Fitting a nanobody to the methyltransferase RsmD

This site on RsmD, a 16S rRNA methyltransferase from Coriobacteriaceae, mixes hydrophobic side chains with charges of both signs. A binder has to cover the greasy surface without burying a charge that has no partner.

Target sequence: MRIIGGEWRGRKIEEPRGRDVTRPTTDRVREACASMVLSAFDFDLDEVRVLDAFGGSGALGIEMLSRGARSLTTFEIDRNAARLITKNIESLCRDRARWRVVTGDVLASASRGRVPGGPFDLVLLDPPYAFGAMPVDELLQNLAQQGLLAPGAYALFEHAAADAGAHPAGFVTVREKRYGITSVDLLRWVGDDDGEGDSAGTDADNNDAATFQEDAHE

Starting nanobody: DVQLVESGGGLVQAGGSLRLSCAASGFTYRIIREYWGRQAPGKGREWVSGITLDSDNTAYASSVKGRFTISRDNAKNTLYLQMNNLKPEDTALYYCARLEIENGLYLLYWGQGTQVTVSS

Modelled complex:
């Protein structure tokens, strides 16, 4: 697998063996995720603190670093996969202040407020498809309850197109895109805006591909 | 593979209480977390509550916090949801779920659900 854009474009990273192969993330989907994120931050990630909650190979989190993200915290529960992610990032980024890899259960850590590197401006949610949306809703609500989301933070959730997306309290859906059997949802944290933007009426995404930002900038 | 079976649902008046049970049986890998979720007619699944195996970490959706209590009896391999001060909005099919892991692979198991109907 190769980094698609940014400082490390074309650099190779290793993939975990024996990962869920029923939903391989393609270069097209990773590029689409990066494009959505860049657009959401006005093409400047310099101040963006990223949580990659379900590390896998680390590819999507590394893509954010390559495109200029301030910092990356990656969680991976499997010790061997976490070691691989560390090896991948070390081969690319010598600035150890910009990244960390935590071997552990991100759900338990978030509920206890023990997720280092926050508050986060961006949360990446690319779990194996069997994981489903319910634990993702829990994670996002716990991050919010523990003060680990920056004002206006985004969450990017990759899931099976056949499955429902995530609808955590205090988030609004900004964009939904389908890429074959994969869907990518971009959610925005609005609970700290005193507006209580929990799921009421937000399923009617007024953004189209050309005007994604109109409703978010009222 | 683990099998999860919910029970304890039924019809109850608003303001009432129910206790749901989720009995687990069969082969178990390493348990990470257990959940209650619910699905109202015509809606997607909603996370309700989660708990760790040793019960040292619990979490609740904002819509149920203070009214619902998740707990676990490890000797009986059974998960519980105590639901108090029930509202018509709590009417749903309630599911338990269990997140396990083996060799880096997440395994999410679901029960078939038990119906809770809250009349006004």
């Amino acid at each position: 697998m190769r980094i698609i854009g940014g400082e490390w474009r074309g650099r190779k990273i290793e993939e975990p063996r024996g990962r869920d192969v029923t939903r391989p993330t393609t270069d097209r989907v990773r590029e689409a995720c990066a494009s959505m994120v860049l657009s959401a931050f006005d093409f400047d990630l310099d101040e963006v603190r990223v949580l990659d909650a379900f590390g896998g190979s680390g590819a999507l989190g590394i893509e954010m670093l390559s495109r200029g993200a301030r910092s990356l915290t990656t969680f991976e529960i499997d010790r061997n996969a976490a070691r691989l992610i560390t090896k991948n990032i070390e081969s690319l980024c010598r600035d150890r202040a910009r990244w960390r890899v935590v071997t552990g259960d991100v759900l338990a850590s978030a509920s206890r407020g023990r997720v280092p590197g926050g508050p986060f401006d961006l949360v990446l949610l690319d779990p194996p498809y069997a994981f489903g949306a319910m634990p993702v809703d829990e994670l996002l609500q716990n991050l919010a309850q523990q003060g680990l989301l920056a004002p206006g933070a985004y969450a990017l959730f990759e899931h099976a197109a056949a499955d429902a997306g995530a609808h955590p309290a205090g988030f609004v859906t900004v964009r939904e895109k389908r890429y074959g059997i994969t869907s990518v949802d971009l959610l925005r944290w609005v609970g700290d805006d005193d507006g209580e933007g929990d799921s009421a009426g937000t399923d009617a995404d007024n953004n189209d591909a050309a005007t994604f930002q109109e409703d978010a900038h009222e | 593979d683990v099998q999860l079976v919910e029970s304890g649902g039924g019809l109850v008046q608003a303001g009432g209480s129910l206790r749901l049970s989720c009995a687990a049986s069969g082969f178990t890998y390493r348990i990470i977390r257990e959940y209650w979720g619910r699905q109202a007619p015509g809606k997607g699944r909603e996370w309700v509550s989660g708990i760790t195996l040793d019960s040292d970490n619990t979490a609740y959706a904002s819509s149920v916090k203070g009214r619902f209590t998740i707990s676990r009896d490890n000797a009986k391999n059974t998960l519980y949801l105590q639901m108090n001060n029930l509202k018509p909005e709590d009417t749903a099919l309630y599911y338990c779920a269990r997140l396990e892991i083996e060799n880096g692979l997440y395994l999410l198991y679901w029960g078939q659900g038990t119906q809770v109907t809250v009349s006004s």

All structures and outcomes here come from computation, and none has been checked at the bench. Residues are numbered sequentially along each chain, not by an antibody scheme.

In the starting model, CDR1 meets the target's Glu138 and nearby hydrophobic residues, CDR2 faces its Ser111 and Arg112, and CDR3 covers its Ile77, Pro128 and Phe131. Each mutant is made from and compared with the reference, the best design so far.

With A97K, at the base of CDR3, predicted affinity falls sharply. Ala97 only grazes the target's Met134, and the mutant cannot be placed reliably on the target. A long, charged side chain probably fits poorly so near this hydrophobic spot. Alanine stays.

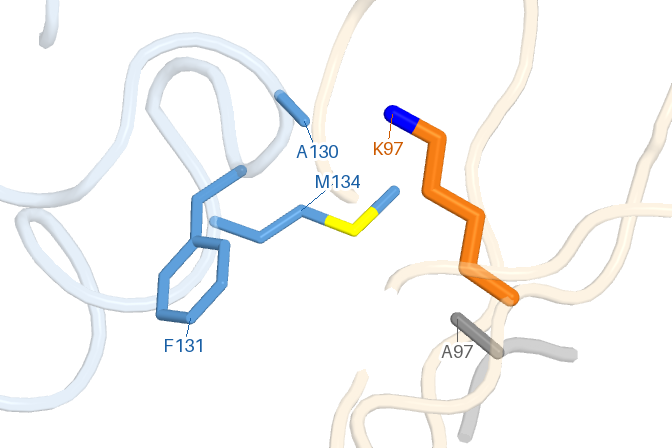
A97K, with the old side chain in gray, the new in orange, and target Ala130, Phe131 and Met134 in blue. The close-ups each come from a single predicted structure, whose polar contacts are dashed; the discussion ignores those that don't recur across predictions.

Pairing Y35Q in CDR1 with G104K in CDR3 lowers predicted affinity. Tyr35 lies against the target's Met134, Pro135 and Glu138 and hydrogen-bonds to the glutamate, while Gly104 just brushes target Arg19. The mutant has no dependable pose and is dropped. Tyrosine has more to lose, but the two effects cannot be separated.

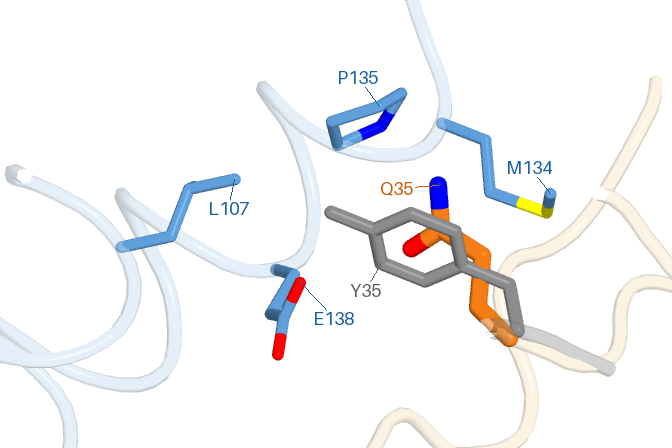
Y35Q laid onto the reference pose, with target Leu107, Met134, Pro135 and Glu138.

N57D, in CDR2, raises predicted affinity. Aspartate keeps the asparagine's hydrogen bond to target Ser111, settles against Ala108 and Arg112, and forms a salt bridge with that arginine, which already pairs with the binder's Asp56. Adding charge with little change in shape plausibly suits this basic patch. This mutant becomes the reference.

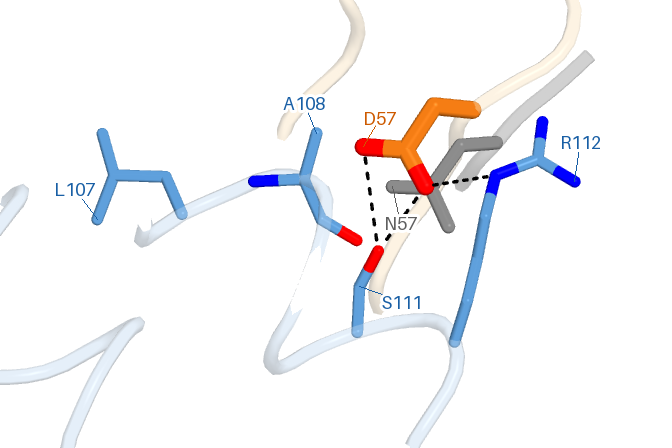
N57D beside target Ala108, Ser111 and Arg112.

For Y35V, predicted affinity falls. The nanobody adopts a different pose, with Val35 against target Phe131 in place of the tyrosine's contacts with Met134, Pro135 and Glu138. Valine is hydrophobic, but seems to lack the reach and the hydroxyl that this spot rewards. Tyrosine is retained.

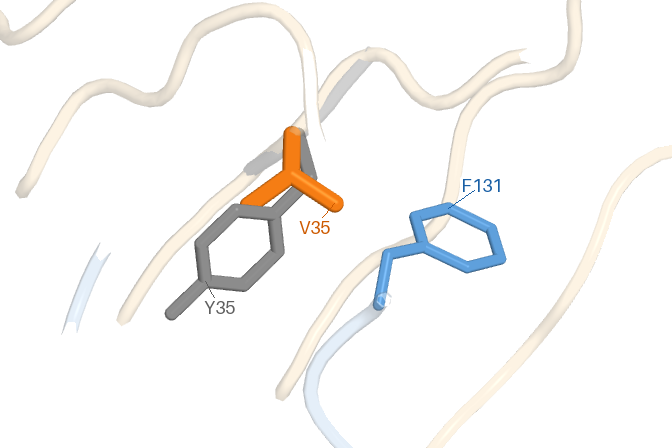
Y35V near target Phe131, with the old binder laid onto the new pose.

D57F leaves predicted affinity about the same. The pose shifts, and the ring rests on target Ser111 and Asn142, giving up the aspartate's hydrogen bond and salt bridge. The binder's Leu105 and Tyr106 gain contact with target Arg19 and Ile77, respectively, while its Tyr60 loses a backbone hydrogen bond to target Gln145. Gains and losses may cancel, and Asp57 stays.

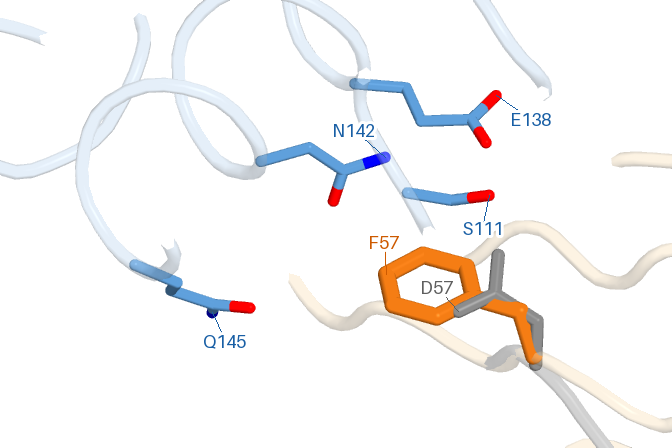
D57F with target Ser111, Glu138, Asn142 and Gln145, the old binder laid onto the new pose.

When Y35P, G104T, Y106K and L108I come together, predicted affinity falls steeply, and no trustworthy pose remains. Besides replacing Tyr35, the set takes Tyr106 away from target Pro128 and Phe131 and reshapes Leu108, another partner of Phe131. Losing two aromatic rings is a likely cost, and proline may distort the backbone, but no single mutation can be blamed. None is kept.

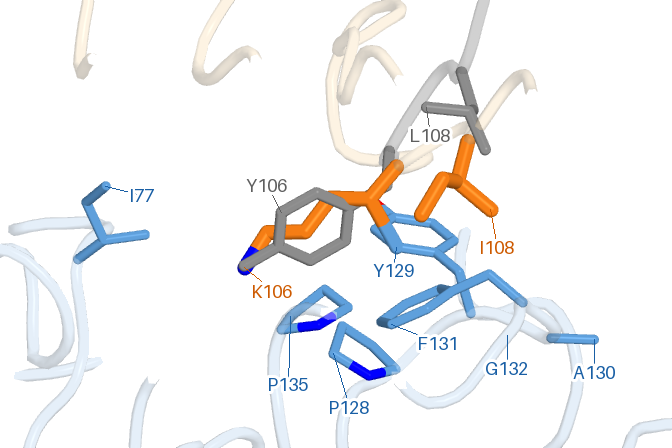
Y106K and L108I among target Ile77, Pro128, Phe131 and Pro135.

G104Y brings a large rise in predicted affinity. Where glycine hardly reaches target Arg19, tyrosine lies against Ile77 and Asp78. Its ring and polar tip probably suit that mixed surface, outweighing a lost contact between the binder's Tyr95 and target Met134. Tyr104 joins Asp57 in the reference.

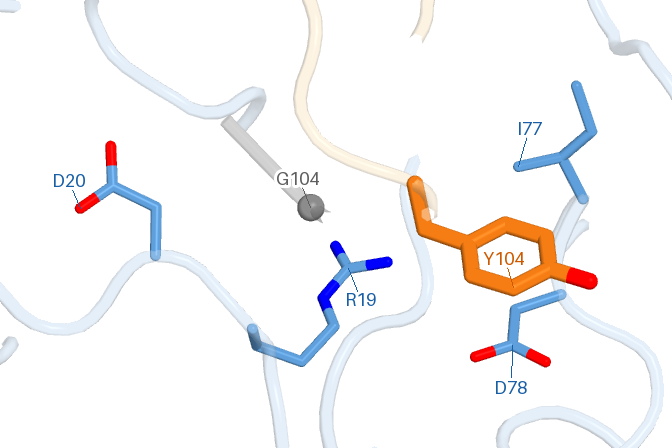
G104Y with target Arg19, Asp20, Ile77 and Asp78.

With I31T, in CDR1, predicted affinity falls a long way. Neither side chain touches the target consistently, yet the pose shifts. The binder's Ile32 gains contact with target Ile77 and its Arg33 pairs with target Asp105, but Arg33 and Tyr35 stop packing against target Glu138, and the tyrosine's hydrogen bond goes too. Ile31 is retained and may work indirectly, by holding the loop in shape.

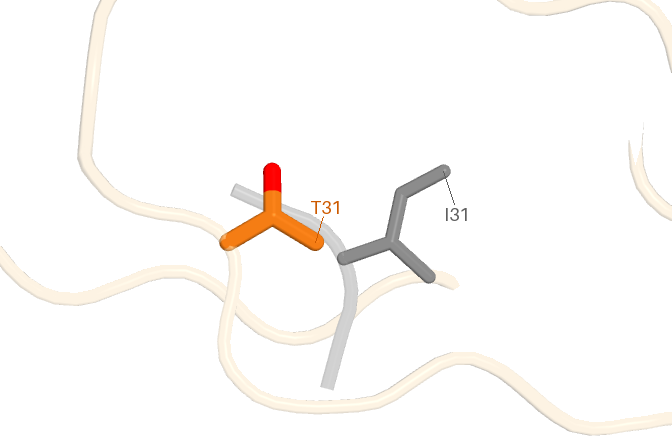
I31T, with no target residue close enough to be drawn.

L107P, in CDR3, makes predicted affinity fall. Both residues merely skim target Ala130, and the binder's Tyr95 and Tyr104 even gain contact with target Met134 and Arg19, respectively. The contacts do not explain the loss, and the reference is unchanged.

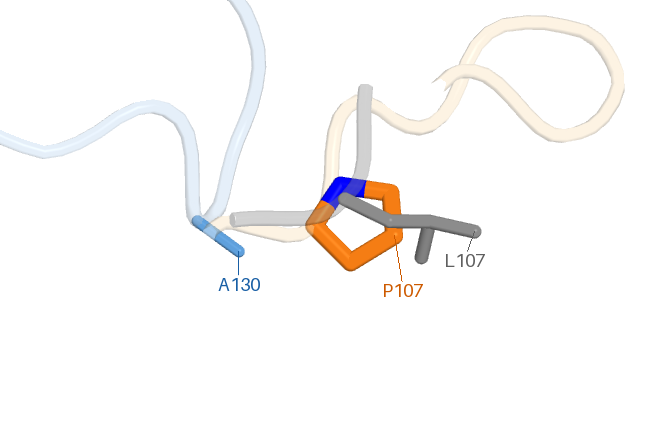
L107P next to target Ala130.

Combining I32L, E34D, E102R and L107P raises predicted affinity. Leu32 adds a faint touch on target Ile77 to those on Asp105 and Leu107. Binder positions 34 and 102 make no lasting contact before or after, Pro107 skims target Ala130, and Tyr95 regains target Met134. These small differences offer no clear explanation. All four mutations are carried forward, including the proline that is unfavorable alone.

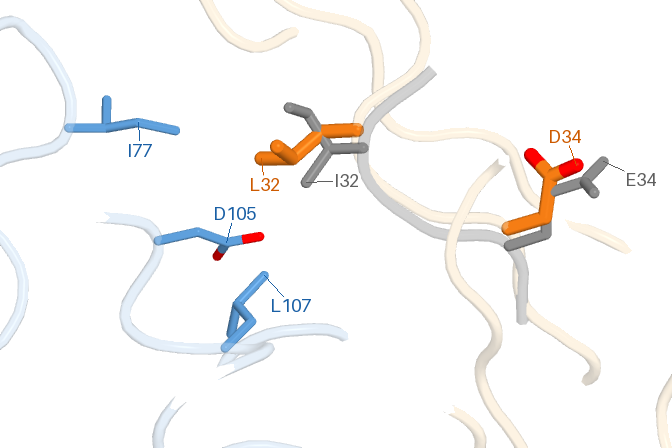
I32L and E34D, with target Ile77, Asp105 and Leu107.

With L32R and N103G, predicted affinity rises. Arg32 turns the leucine's glancing contacts into real packing against target Ile77, Asp105 and Leu107, reaches Phe131, and forms a salt bridge with Asp105. Arginine's hydrocarbon stem and charged tip suit an acid with hydrophobic neighbors. Binder position 103 has no persistent contact either way, though glycine could help by changing the loop's flexibility. Both mutations enter the reference.

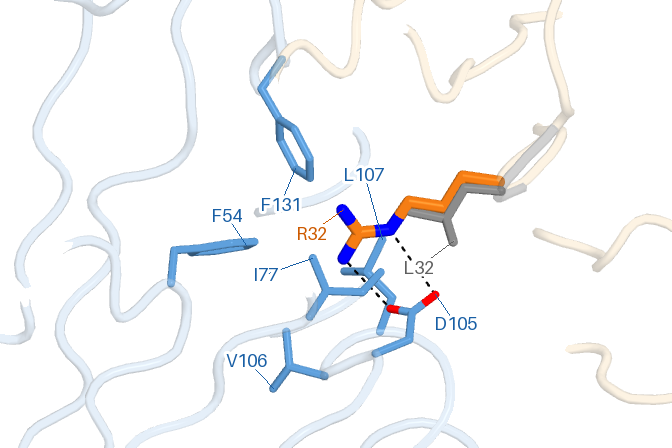
L32R among target Ile77, Asp105, Leu107 and Phe131.

Y104G lowers predicted affinity. In this reference the tyrosine rests on target Arg19 and Asp78, and glycine holds neither contact. The reversal supports the value of a large side chain here, even after neighboring residues have changed. Tyr104 stays.

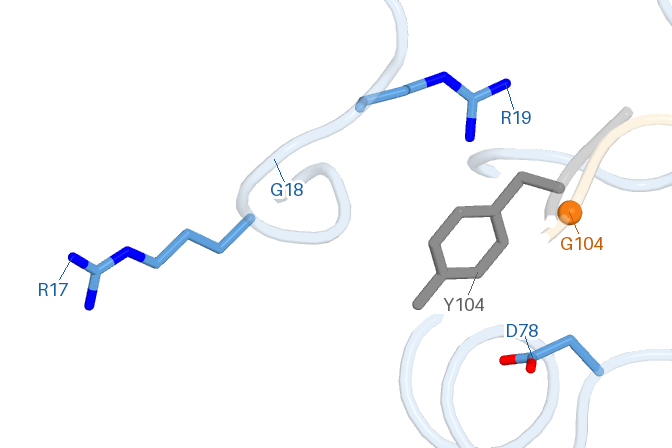
Y104G near target Arg17, Gly18, Arg19 and Asp78.

Under R33D and Y35T together, predicted affinity falls heavily, and the mutant finds no convincing pose. Arg33 normally leans on target Leu107 and forms a salt bridge with Glu138. Aspartate would probably repel that glutamate, while threonine is likely too short to replace the tyrosine. The pair is set aside.

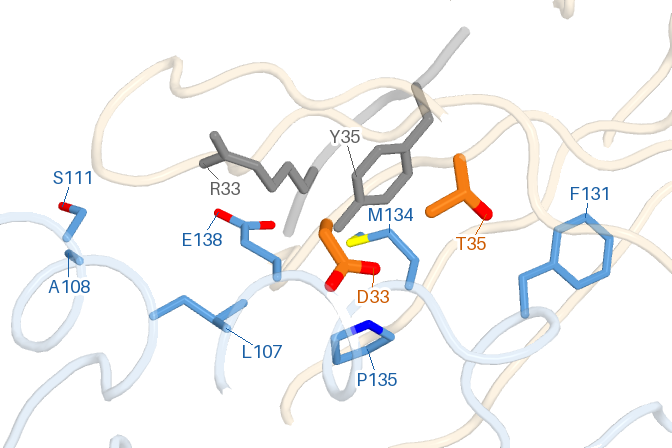
R33D and Y35T with target Leu107, Met134, Pro135 and Glu138.

The set Y35M, D56Q, Y104Q and P107M produces a large fall in predicted affinity. Met35 still covers target Met134 and Pro135 but loses Glu138, and Gln56 gives up the salt bridge to target Arg112. Gln104 contacts and hydrogen-bonds to target Asp78 but leaves Arg19, while Met107 remains marginal at target Ala130. The binder's Trp47 gains a hydrogen bond to target Glu138, but its Arg32 comes off target Ile77 and Leu107. Several losses probably add up, and the set is discarded.

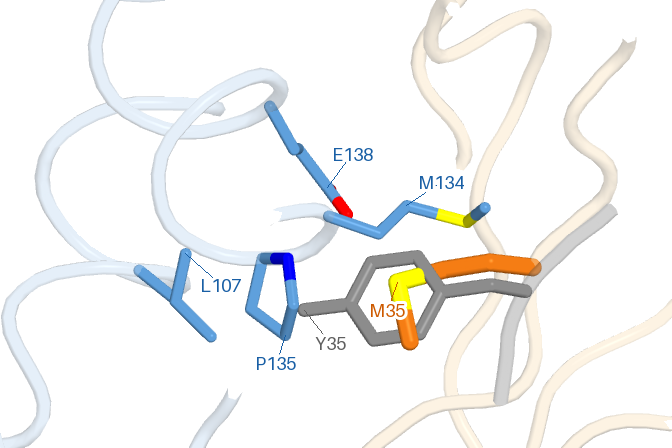
Y35M with target Leu107, Met134, Pro135 and Glu138.

With R33S, predicted affinity falls sharply, and the model cannot settle on a pose. Serine has neither the length to cover target Leu107 nor the charge to pair with Glu138. Since it adds no opposing charge, losing the arginine appears costly in itself. Arg33 stays.

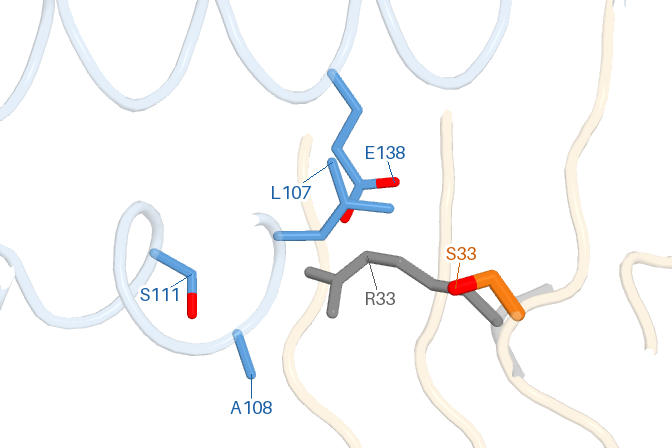
R33S near target Leu107, Ala108, Ser111 and Glu138.

L53W with D57N, both in CDR2, leaves predicted affinity essentially level. Neither residue at position 53 engages the target steadily. Asn57 loses the salt bridge but keeps the hydrogen bond to target Ser111 and lies against Ala108 and Arg112, while the binder's Arg32 loses target Leu107. The charge at 57 seems dispensable in this setting, unless tryptophan compensates indirectly. The reference stands.

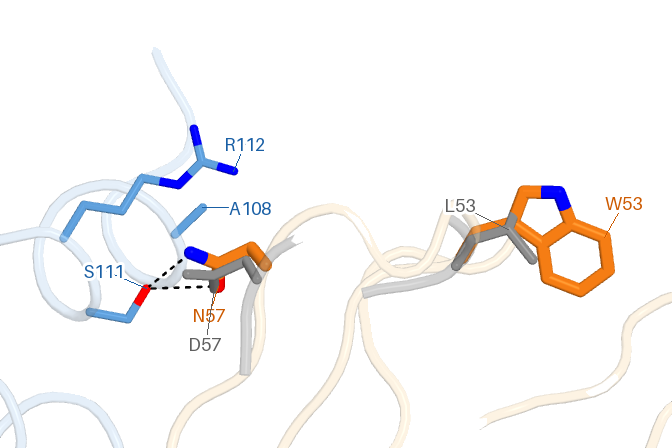
D57N and L53W, with target Ala108, Ser111 and Arg112.

The best design overall is the one reached with L32R and N103G. Relative to the start it carries I32R, E34D, N57D, E102R, N103G, G104Y and L107P. Its predicted affinity is far higher, and its interface is modelled with confidence.

Final sequence: DVQLVESGGGLVQAGGSLRLSCAASGFTYRIRRDYWGRQAPGKGREWVSGITLDSDDTAYASSVKGRFTISRDNAKNTLYLQMNNLKPEDTALYYCARLEIRGYLYPLYWGQGTQVTVSS

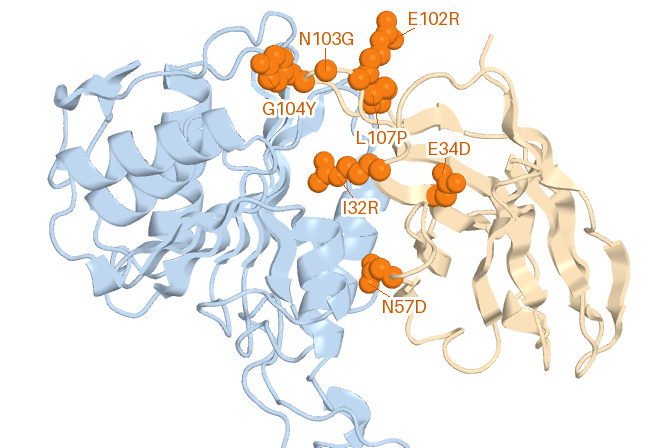
The final complex, with the target pale blue, the binder pale orange, and side chains that differ from the start as orange spheres.

The predictions favor a binder centered on the target's two acids, Glu138 and Asp105, using side chains that also cover the hydrophobic surface around them: arginine at 33 and tyrosine at 35 for the first, and arginine at 32 for the second. In CDR3 they favor tyrosine at 104 against target Arg19 and Asp78. The binder's Leu99, Tyr106 and Leu108 cover the area around target Phe131 and Pro135, and framework Trp47 and Trp110 flank target Met134, although none of these five is varied alone. In CDR2, acids at 56 and 57 complement target Arg112, but position 57 tolerates other chemistry.

The changes to avoid, on these predictions, are shortening Arg33, replacing Tyr35, reducing Tyr104 to glycine, and putting lysine at 97. Ile31 is also best preserved, since threonine there is costly even without a steady contact with the target.